# Minibinder variants against ESAT-6

The target was the type VII secretion system (Wss) protein ESAT-6 from Pseudonocardiaceae.

Target sequence: MTVTFEPLAPFPEDAAQRVLEYAKKLGLEAVSKIIDTIRDLFGHPENIGARIDAWGDKAKRAIDDSIDSITNSRADLKAYWEGSAYDSYSIYVDHLEKVFNTAAQVFGKMKDHLQDIAATMTDLYNKAIRFLVDCATIIVRATGGIIANIKEAFFGVAEPVANAIASFIDSVGNVVTEVNAVISEYRRSGQDLKFEITELKVPETIPMSSVDADGWEVRKRK

The site was mostly helical and drew on two stretches of the target, Leu26 to Thr37 and Lys151 to Asn180.

The starting design was a 63-residue minibinder: MSITKEEFLALSREEQIEVVREYADGVDDFEETVKGIDDPEELYAYGLKLDVQMKIRRFENDE

Here is the predicted structure of the unmutated complex.
């Protein structure tokens, strides 16, 4: 089982510092809040991989292994036994297998949803990173990279810098809107899967007919 | 801003001030500041600053 999604780009600290330095000179230092929002947008990617593994590789595998164990035990018994008690046991195993396969499918769907969410969130974070770098690039081009000699008054370079920052804020706002939509879809999908689990009818006990010793007969070999 | 620099500069001073005022919500010294700005290009630059400040406030309030 593979858990794959696009790698996160490193946070561009140099670009962030440049945008903030120019914003401070223009009295726009509160833009640091937008920059911090990007930094925190996708905080712990290793935790997402562990959650994907828990649903898909660990929980689903545990169910599949349980199915294999039960069906192998039935195959072993079938080699030597038949009769009404064996038949009752075999029907019980068929029922367990169906229920466990349904549970494994739900766990697989949850894993697939988490993978899609992780991939989409990675794309949104990388997009926000690109907007930050683009903003810094536009500012450097507009100012010639001359920070220390520029008056703090709103002259000369204020218009292109303000436009770059405005565009950056708008672009990040769109990313945040998309993030909220992804979170809402995740919550809705989770409710759908929760409903599927609650419809499972798990057999509670081995039927009494399967423990009747008279119902186990030695299977005749040819 | 929603208006281009060229469109803004074609407006009368009173119209220019009204455009900039749309971005001045929560700005206590707007009227005093605008009185001190004679150059239409400087007034446009001031409007851009107010636009960014308003976008930041809206971003902060959107939780």
């Amino acid at each position: 089982m593979t858990v794959t999604f696009e790698p996160l780009a490193p946070f561009p600290e140099d670009a962030a510092q440049r945008v903030l330095e120019y914003a401070k000179k223009l009295g726009l230092e509160a833009v640091s809040k937008i920059i911090d929002t990007i930094r925190d947008l996708f905080g712990h990617p290793e935790n997402i991989g562990a959650r994907i593994d828990a649903w898909g590789d660990k929980a689903k595998r545990a169910i599949d292994d349980s199915i294999d164990s039960i069906t192998n035990s039935r195959a072993d018994l079938k080699a030597y036994w038949e009769g009404s008690a064996y038949d009752s046991y075999s029907i019980y195993v068929d029922h367990l297998e169906k229920v466990f396969n349904t549970a494994a499918q739900v766990f697989g769907k949850m894993k697939d949803h988490l993978q899609d969410i992780a991939a989409t969130m990675t794309d949104l974070y990388n997009k926000a990173i690109r907007f930050l770098v683009d903003c810094a690039t536009i500012i450097v081009r507009a100012t010639g990279g001359i920070i220390a000699n520029i008056k703090e008054a709103f002259f000369g370079v204020a218009e292109p810098v303000a436009n770059a920052i405005a565009s950056f804020i708008d672009s990040v706002g769109n990313v945040v809107t998309e993030v909220n939509a992804v979170i809402s879809e995740y919550r809705r999908s989770g409710q759908d899967l929760k409903f599927e689990i609650t419809e499972l009818k798990v057999p509670e006990t081995i039927p009494m007919s399967s423990v009747d010793a008279d119902g186990w007969e030695v299977r005749k070999r040819k | 801003m929603s208006i281009t620099k060229e469109e803004f500069l074609a407006l009368s001073r009173e119209e220019q001030i009204e455009v900039v005022r749309e971005y001045a919500d929560g700005v206590d010294d707007f009227e005093e500041t605008v009185k001190g700005i004679d150059d239409p290009e400087e007034l446009y630059a001031y409007g851009l600053k107010l636009d960014v400040q308003m976008k930041i406030r809206r971003f902060e309030n959107d939780e």

All structures and outcomes here were computed, and none was checked by experiment. The starting design could not be placed reliably on the target.

## 1. Val52→Met

Val52→Met, in binder helix 4, loosened the predicted hold on the target relative to the starting design. Methionine is longer and more flexible than valine, but neither design had a dependable pose to explain the loss.

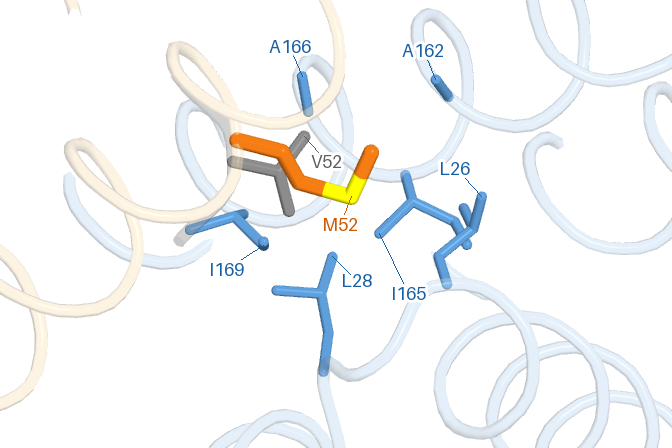
Val52→Met, with the old side chain in gray, the new one in orange and target residues, including Leu28, Ala162 and Ile165, in blue. The close-ups each come from a single predicted structure, whose polar contacts are dashed; the discussion ignores those that don't recur across predictions.

## 2. Phe59→Tyr

For Phe59→Tyr, the prediction in short was worse binding. The mutation added a hydroxyl to a helix 4 ring whose surroundings on the target were still uncertain.

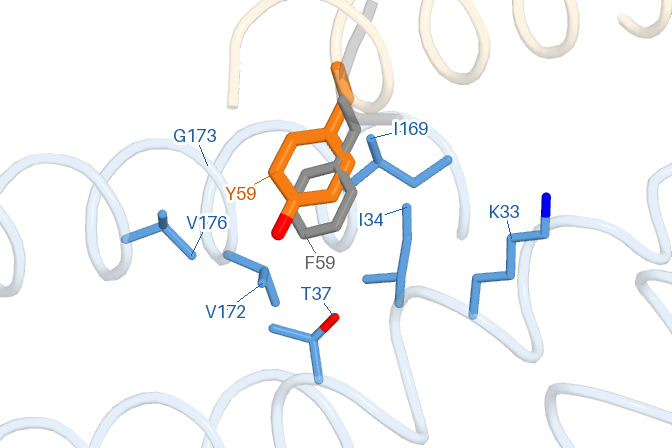
Phe59→Tyr, with target residues including Ile34, Ile169 and Val172.

## 3. Ala45→Lys

The Ala45→Lys mutant looked like a wash in the modelling and was not kept. A long, positive side chain at this helix 4 position left the pose unsettled.

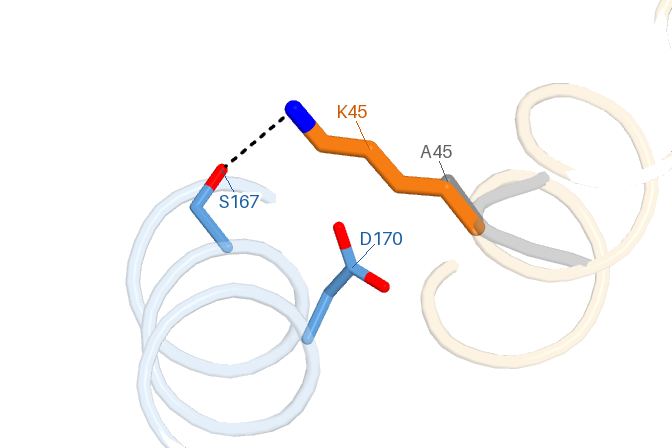
Ala45→Lys, with target Ser167 and Asp170 and the old binder overlaid on the new pose.

## 4. Tyr44→Thr and Gln53→Ala

The computed effect of Tyr44→Thr with Gln53→Ala was unfavorable. Both shortened helix 4 side chains, but no trustworthy contacts emerged, and neither could be blamed alone.

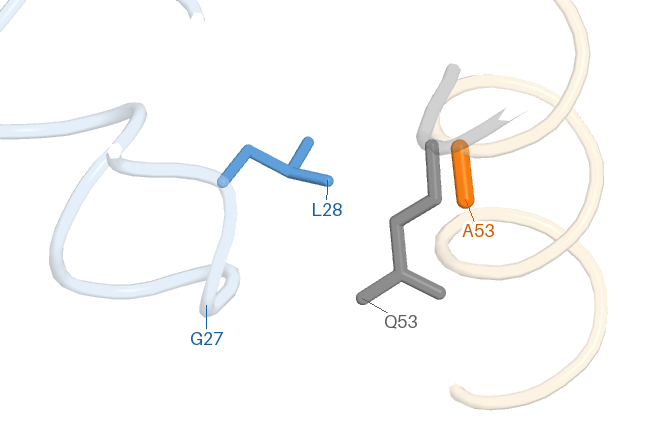
Gln53→Ala, with target Gly27 and Leu28.

## 5. Lys49→Met

Predicted affinity after Lys49→Met was reduced. Helix 4 lost a positive charge while keeping a long side chain, and the uncertain pose offered no explanation.

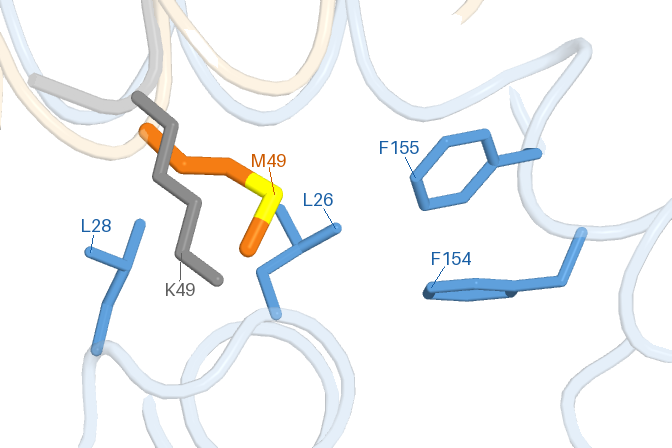
Lys49→Met, with target Leu26, Leu28, Phe154 and Phe155.

## 6. Leu48→Asp

The Leu48→Asp variant gave a loss in predicted affinity. Aspartate is charged and suits helices less well than leucine, which may have mattered in helix 4, although there were no reliable contacts to check.

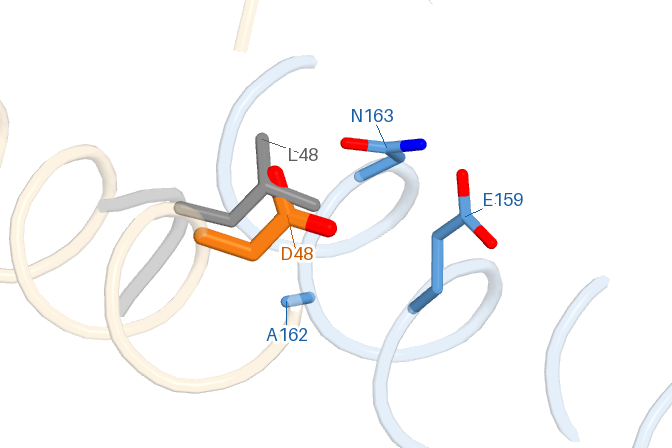
Leu48→Asp, with target Glu159, Ala162 and Asn163.

## 7. Leu48→Tyr

Leu48→Tyr left the modelled grip looser than that of the best design so far. The pose remained doubtful, but a large aromatic residue and a small acidic one had now both fared worse than leucine.

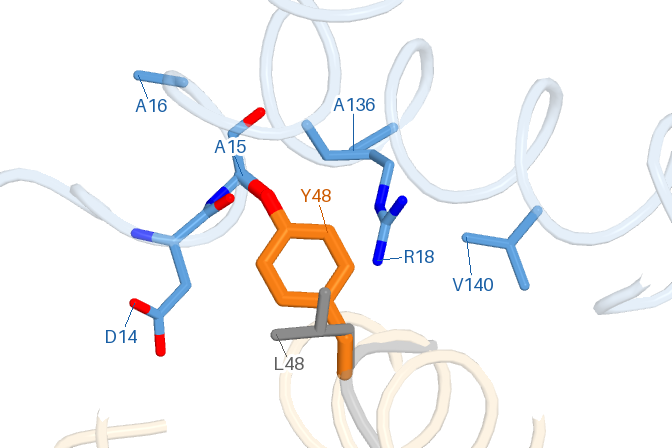
Leu48→Tyr, with target residues including Asp14, Arg18 and Val140 and the old binder overlaid on the new pose.

## 8. Lys55→Phe

In brief, Lys55→Phe was expected to leave binding about the same. Trading a charge for a ring in helix 4 did not settle the pose, and the starting design remained the best so far.

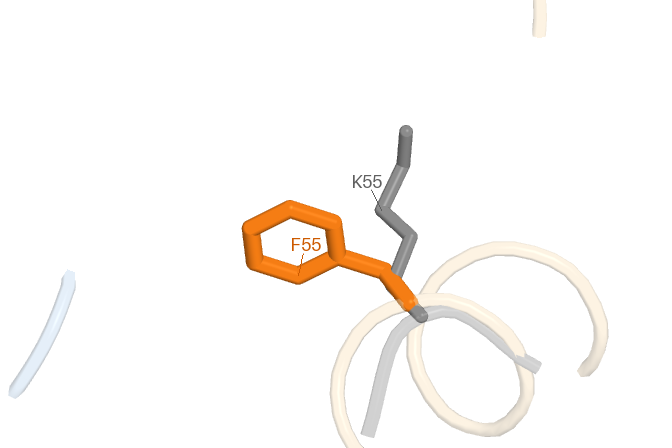
Lys55→Phe, with the old binder overlaid on the new pose and no target residue close enough to draw.

## 9. Ala45→Glu and Ile56→Leu

The mutant carrying Ala45→Glu and Ile56→Leu looked like a step backward in predicted binding. One mutation added a negative charge to helix 4 and the other moved a side-chain branch. Their effects could not be separated, and the binder's placement stayed unclear.

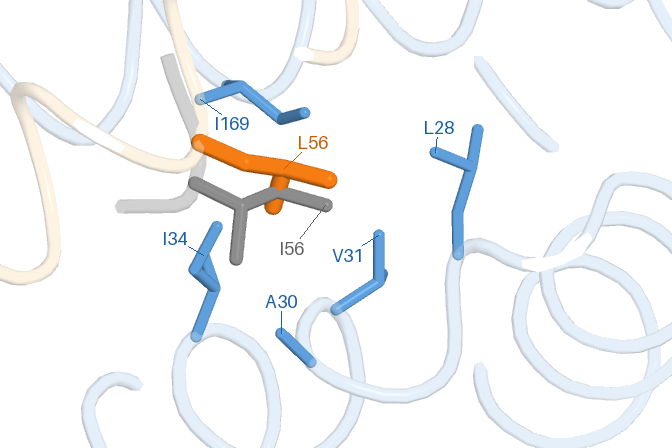
Ile56→Leu, with target residues including Ala30, Ile34 and Ile169.

## 10. Asp51→Tyr

The predicted effect of Asp51→Tyr on binding was strongly favorable. The binder now took a well-defined pose, with Tyr51 of helix 4 resting against target Ala166. An alanine offers only a methyl group, which an aromatic ring can cover but which cannot compensate a carboxylate for lost water. The gain may therefore have come from removing the charge, adding the ring, or both. This variant became the best design so far.

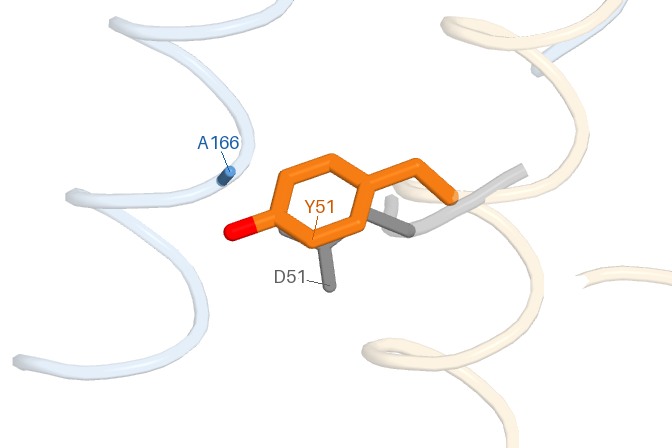
Asp51→Tyr, with target Ala166.

## 11. Glu42→Gln

After Glu42→Gln, computed affinity was sharply reduced. In helix 4, Glu42 had formed a salt bridge with target Lys151 and lain against target Phe155. Glutamine, similar in size but neutral, kept only the Phe155 contact, suggesting that the charge mattered.

Elsewhere, binder Leu48 and Lys55 lost their packing against target Ala158 and Asp170, respectively. Binder Lys5 gained a salt bridge to target Glu159, and binder Gln53 a hydrogen bond to the backbone of target Gly27, but these apparently did not compensate. Glu42 was retained.

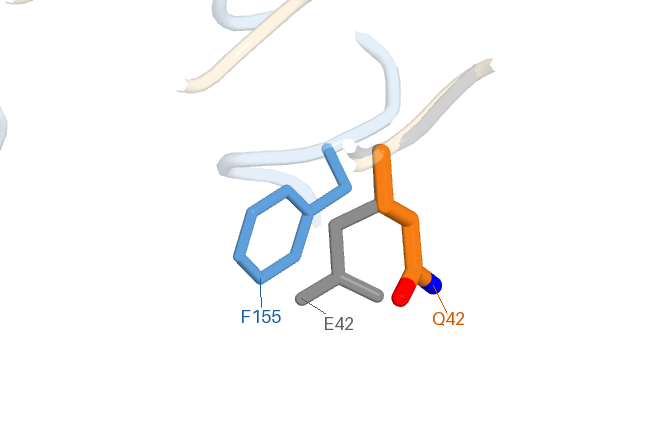
Glu42→Gln, with target Phe155 and the old binder overlaid on the new pose.

## 12. Tyr44→Phe and Gln53→Ala

The variant with Tyr44→Phe and Gln53→Ala came out near parity in predicted affinity. Phenylalanine preserved the packing against target Glu159 but lost tyrosine's hydrogen bond to it. Alanine only grazed target Leu28, against which glutamine had rested. Unless the two effects cancelled, neither the hydroxyl nor that packing was essential. The pair was not carried forward.

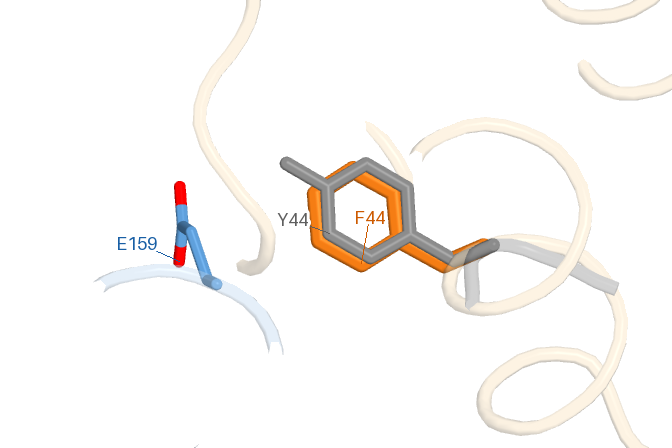
Tyr44→Phe, with target Glu159.

## 13. Lys5→Arg

Lys5→Arg tightened the predicted hold on the target. In binder helix 1, lysine had only brushed target Phe155, Gly156 and Glu159, whereas Arg5 made a backbone hydrogen bond to Glu159. Binder Glu41 also settled against target Phe155. Since the charge was unchanged and the new bond involved backbone, the benefit may have reflected a small shift in seating. Arg5 joined Tyr51 in the best design so far.

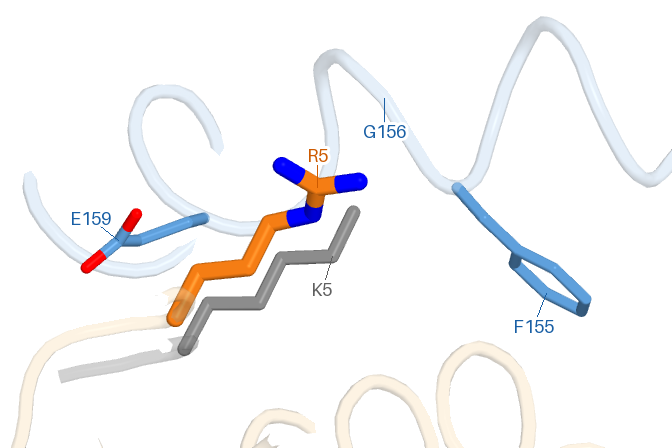
Lys5→Arg, with target Phe155, Gly156 and Glu159.

## 14. Glu42→Asp and Lys49→Ile

The upshot of Glu42→Asp with Lys49→Ile was much worse predicted binding. Aspartate kept the charge and the contact with target Phe155 but lost the salt bridge to target Lys151, presumably for lack of reach. Lys49 had lain along target Gly27 and Leu28, while isoleucine met Leu26 and Leu28.

Binder Arg5 traded its backbone hydrogen bond to target Glu159 for a salt bridge, binder Tyr44 lost its hydrogen bond to that residue, and binder Leu48 left target Ala158. New contacts from binder Val52 to target Ile165 and binder Gln53 to target Gly27 did not rescue the variant. The broken Lys151 bridge echoed variant 11, though Ile49 may also have contributed.

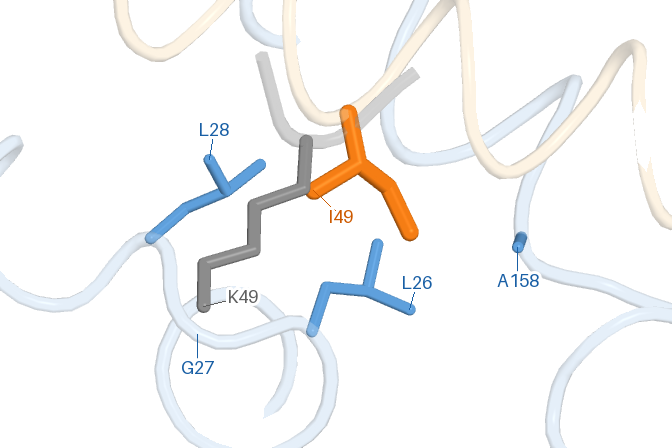
Lys49→Ile, with target Leu26, Gly27, Leu28 and Ala158.

## 15. Met1→Leu and Gln53→Val

The mutant with Met1→Leu and Gln53→Val looked like a large step backward in the prediction. At the binder's N-terminus, methionine and leucine both only skimmed target Asn163. Valine gave up most of glutamine's contact with target Leu28, and binder Glu41 came away from target Phe155.

These contacts did not explain so large a drop, since alanine had similarly withdrawn from Leu28 in variant 12 without evident cost. Valine's β-branching may have suited this helix position poorly, but neither mutation was tested alone.

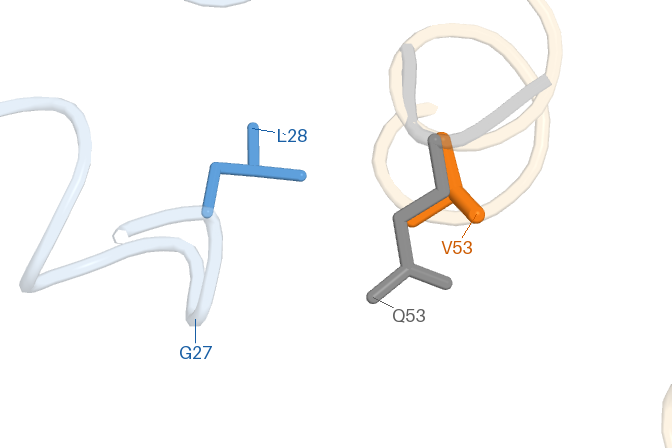
Gln53→Val, with target Gly27 and Leu28.

## 16. Ala45→Val and Glu63→Asn

Together, Ala45→Val and Glu63→Asn had a favorable effect on computed binding. Like alanine, Val45 sat against target Phe155, but it offered the ring more nonpolar surface. In the binder's C-terminal loop, Glu63 had hydrogen-bonded to target Thr37, whereas asparagine leaned on target Val176. Either mutation could have supplied the gain, and both were carried into the best design so far.

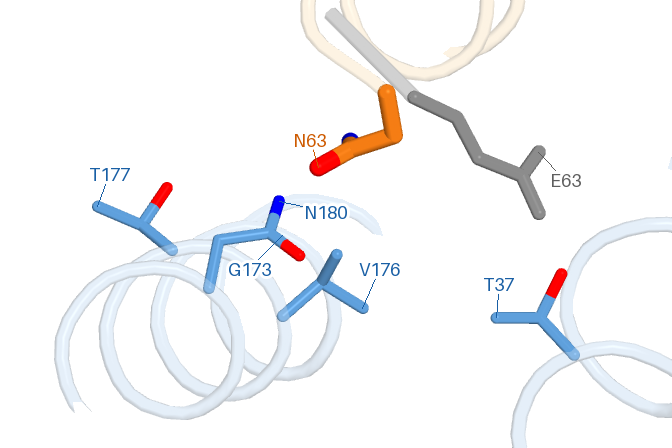
Glu63→Asn, with target residues including Thr37, Gly173 and Val176.

## 17. Lys55→Arg and Asn63→His

Modelled affinity after Lys55→Arg and Asn63→His was essentially unchanged. Arginine kept lysine's salt bridge to target Asp170 and its contact with Ile169, but no longer packed against Ala166 or Asp170. Histidine kept the contact with target Val176, added Gly173 and Thr177, and hydrogen-bonded to the Gly173 backbone. Gains and losses may have balanced, or both may have been minor. Neither mutation was kept.

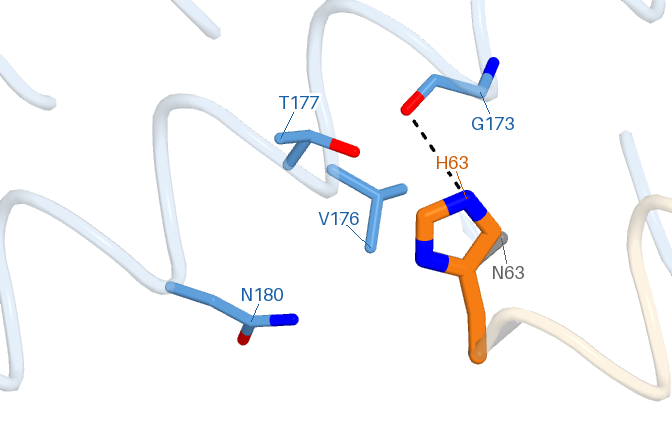
Asn63→His, with target Gly173, Val176, Thr177 and Asn180.

## 18. Asn63→Tyr

The Asn63→Tyr variant was about level with the best design so far in predicted affinity. Tyrosine lay against target Val176 as asparagine had, suggesting that extra bulk at the binder's terminus added little. Asn63 stayed.

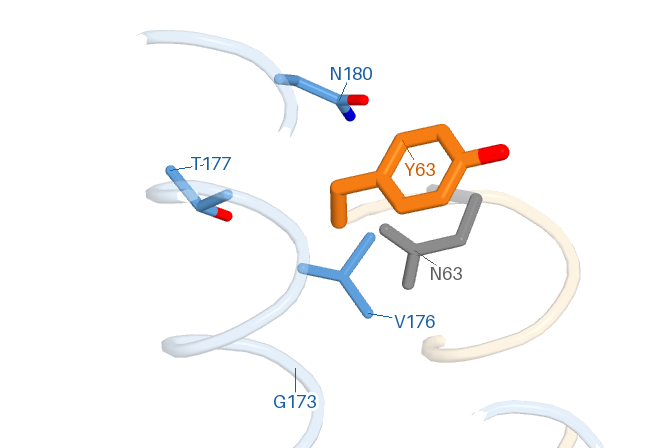
Asn63→Tyr, with target Gly173, Val176, Thr177 and Asn180 and the old binder overlaid on the new pose.

## The best design and what the target favored

Variant 16 was the best overall. It carried Lys5→Arg, Ala45→Val, Asp51→Tyr and Glu63→Asn, had a confidently predicted interface and ranked far above the start.

Final sequence: MSITREEFLALSREEQIEVVREYADGVDDFEETVKGIDDPEELYVYGLKLYVQMKIRRFENDN

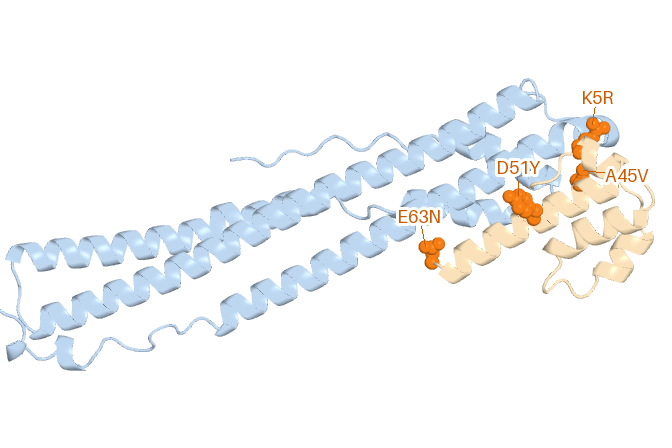
The final complex, with the target in pale blue, the binder in pale orange and the side chains that differ from the start as orange spheres.

The predictions favored a binder that laid the largely nonpolar face of helix 4 across both stretches of the site. The clearest preference was for tyrosine over aspartate at binder position 51, opposite target Ala166. Nearby, binder Leu48 covered target Ala158, Glu159 and Ala162, and binder Val52 spanned target Leu28 and Ala162. Binder Ile56 and Phe59 both met target Ile34 and Ile169, with the ring extending to Val172 and Val176. Replacements at positions 48, 52 and 59 all fared worse, though they were tried only while the pose was uncertain.

Charged and polar contacts flanked this face. The best supported was the salt bridge from binder Glu42 to target Lys151, which seemed to need both glutamate's charge and its length. Binder Lys55 paired with target Asp170, and binder Glu60, which was never varied, with target Lys33. Near target Glu159, the predictions preferred arginine to lysine at binder position 5 and appeared to accept tyrosine or phenylalanine at 44. Valine at 45 plausibly suited target Phe155, while position 63 tolerated several side chains.

The predictions weighed against aspartate at binder positions 48 and 51, against neutralizing Glu42 and probably against shortening it, and against combining leucine at position 1 with valine at 53.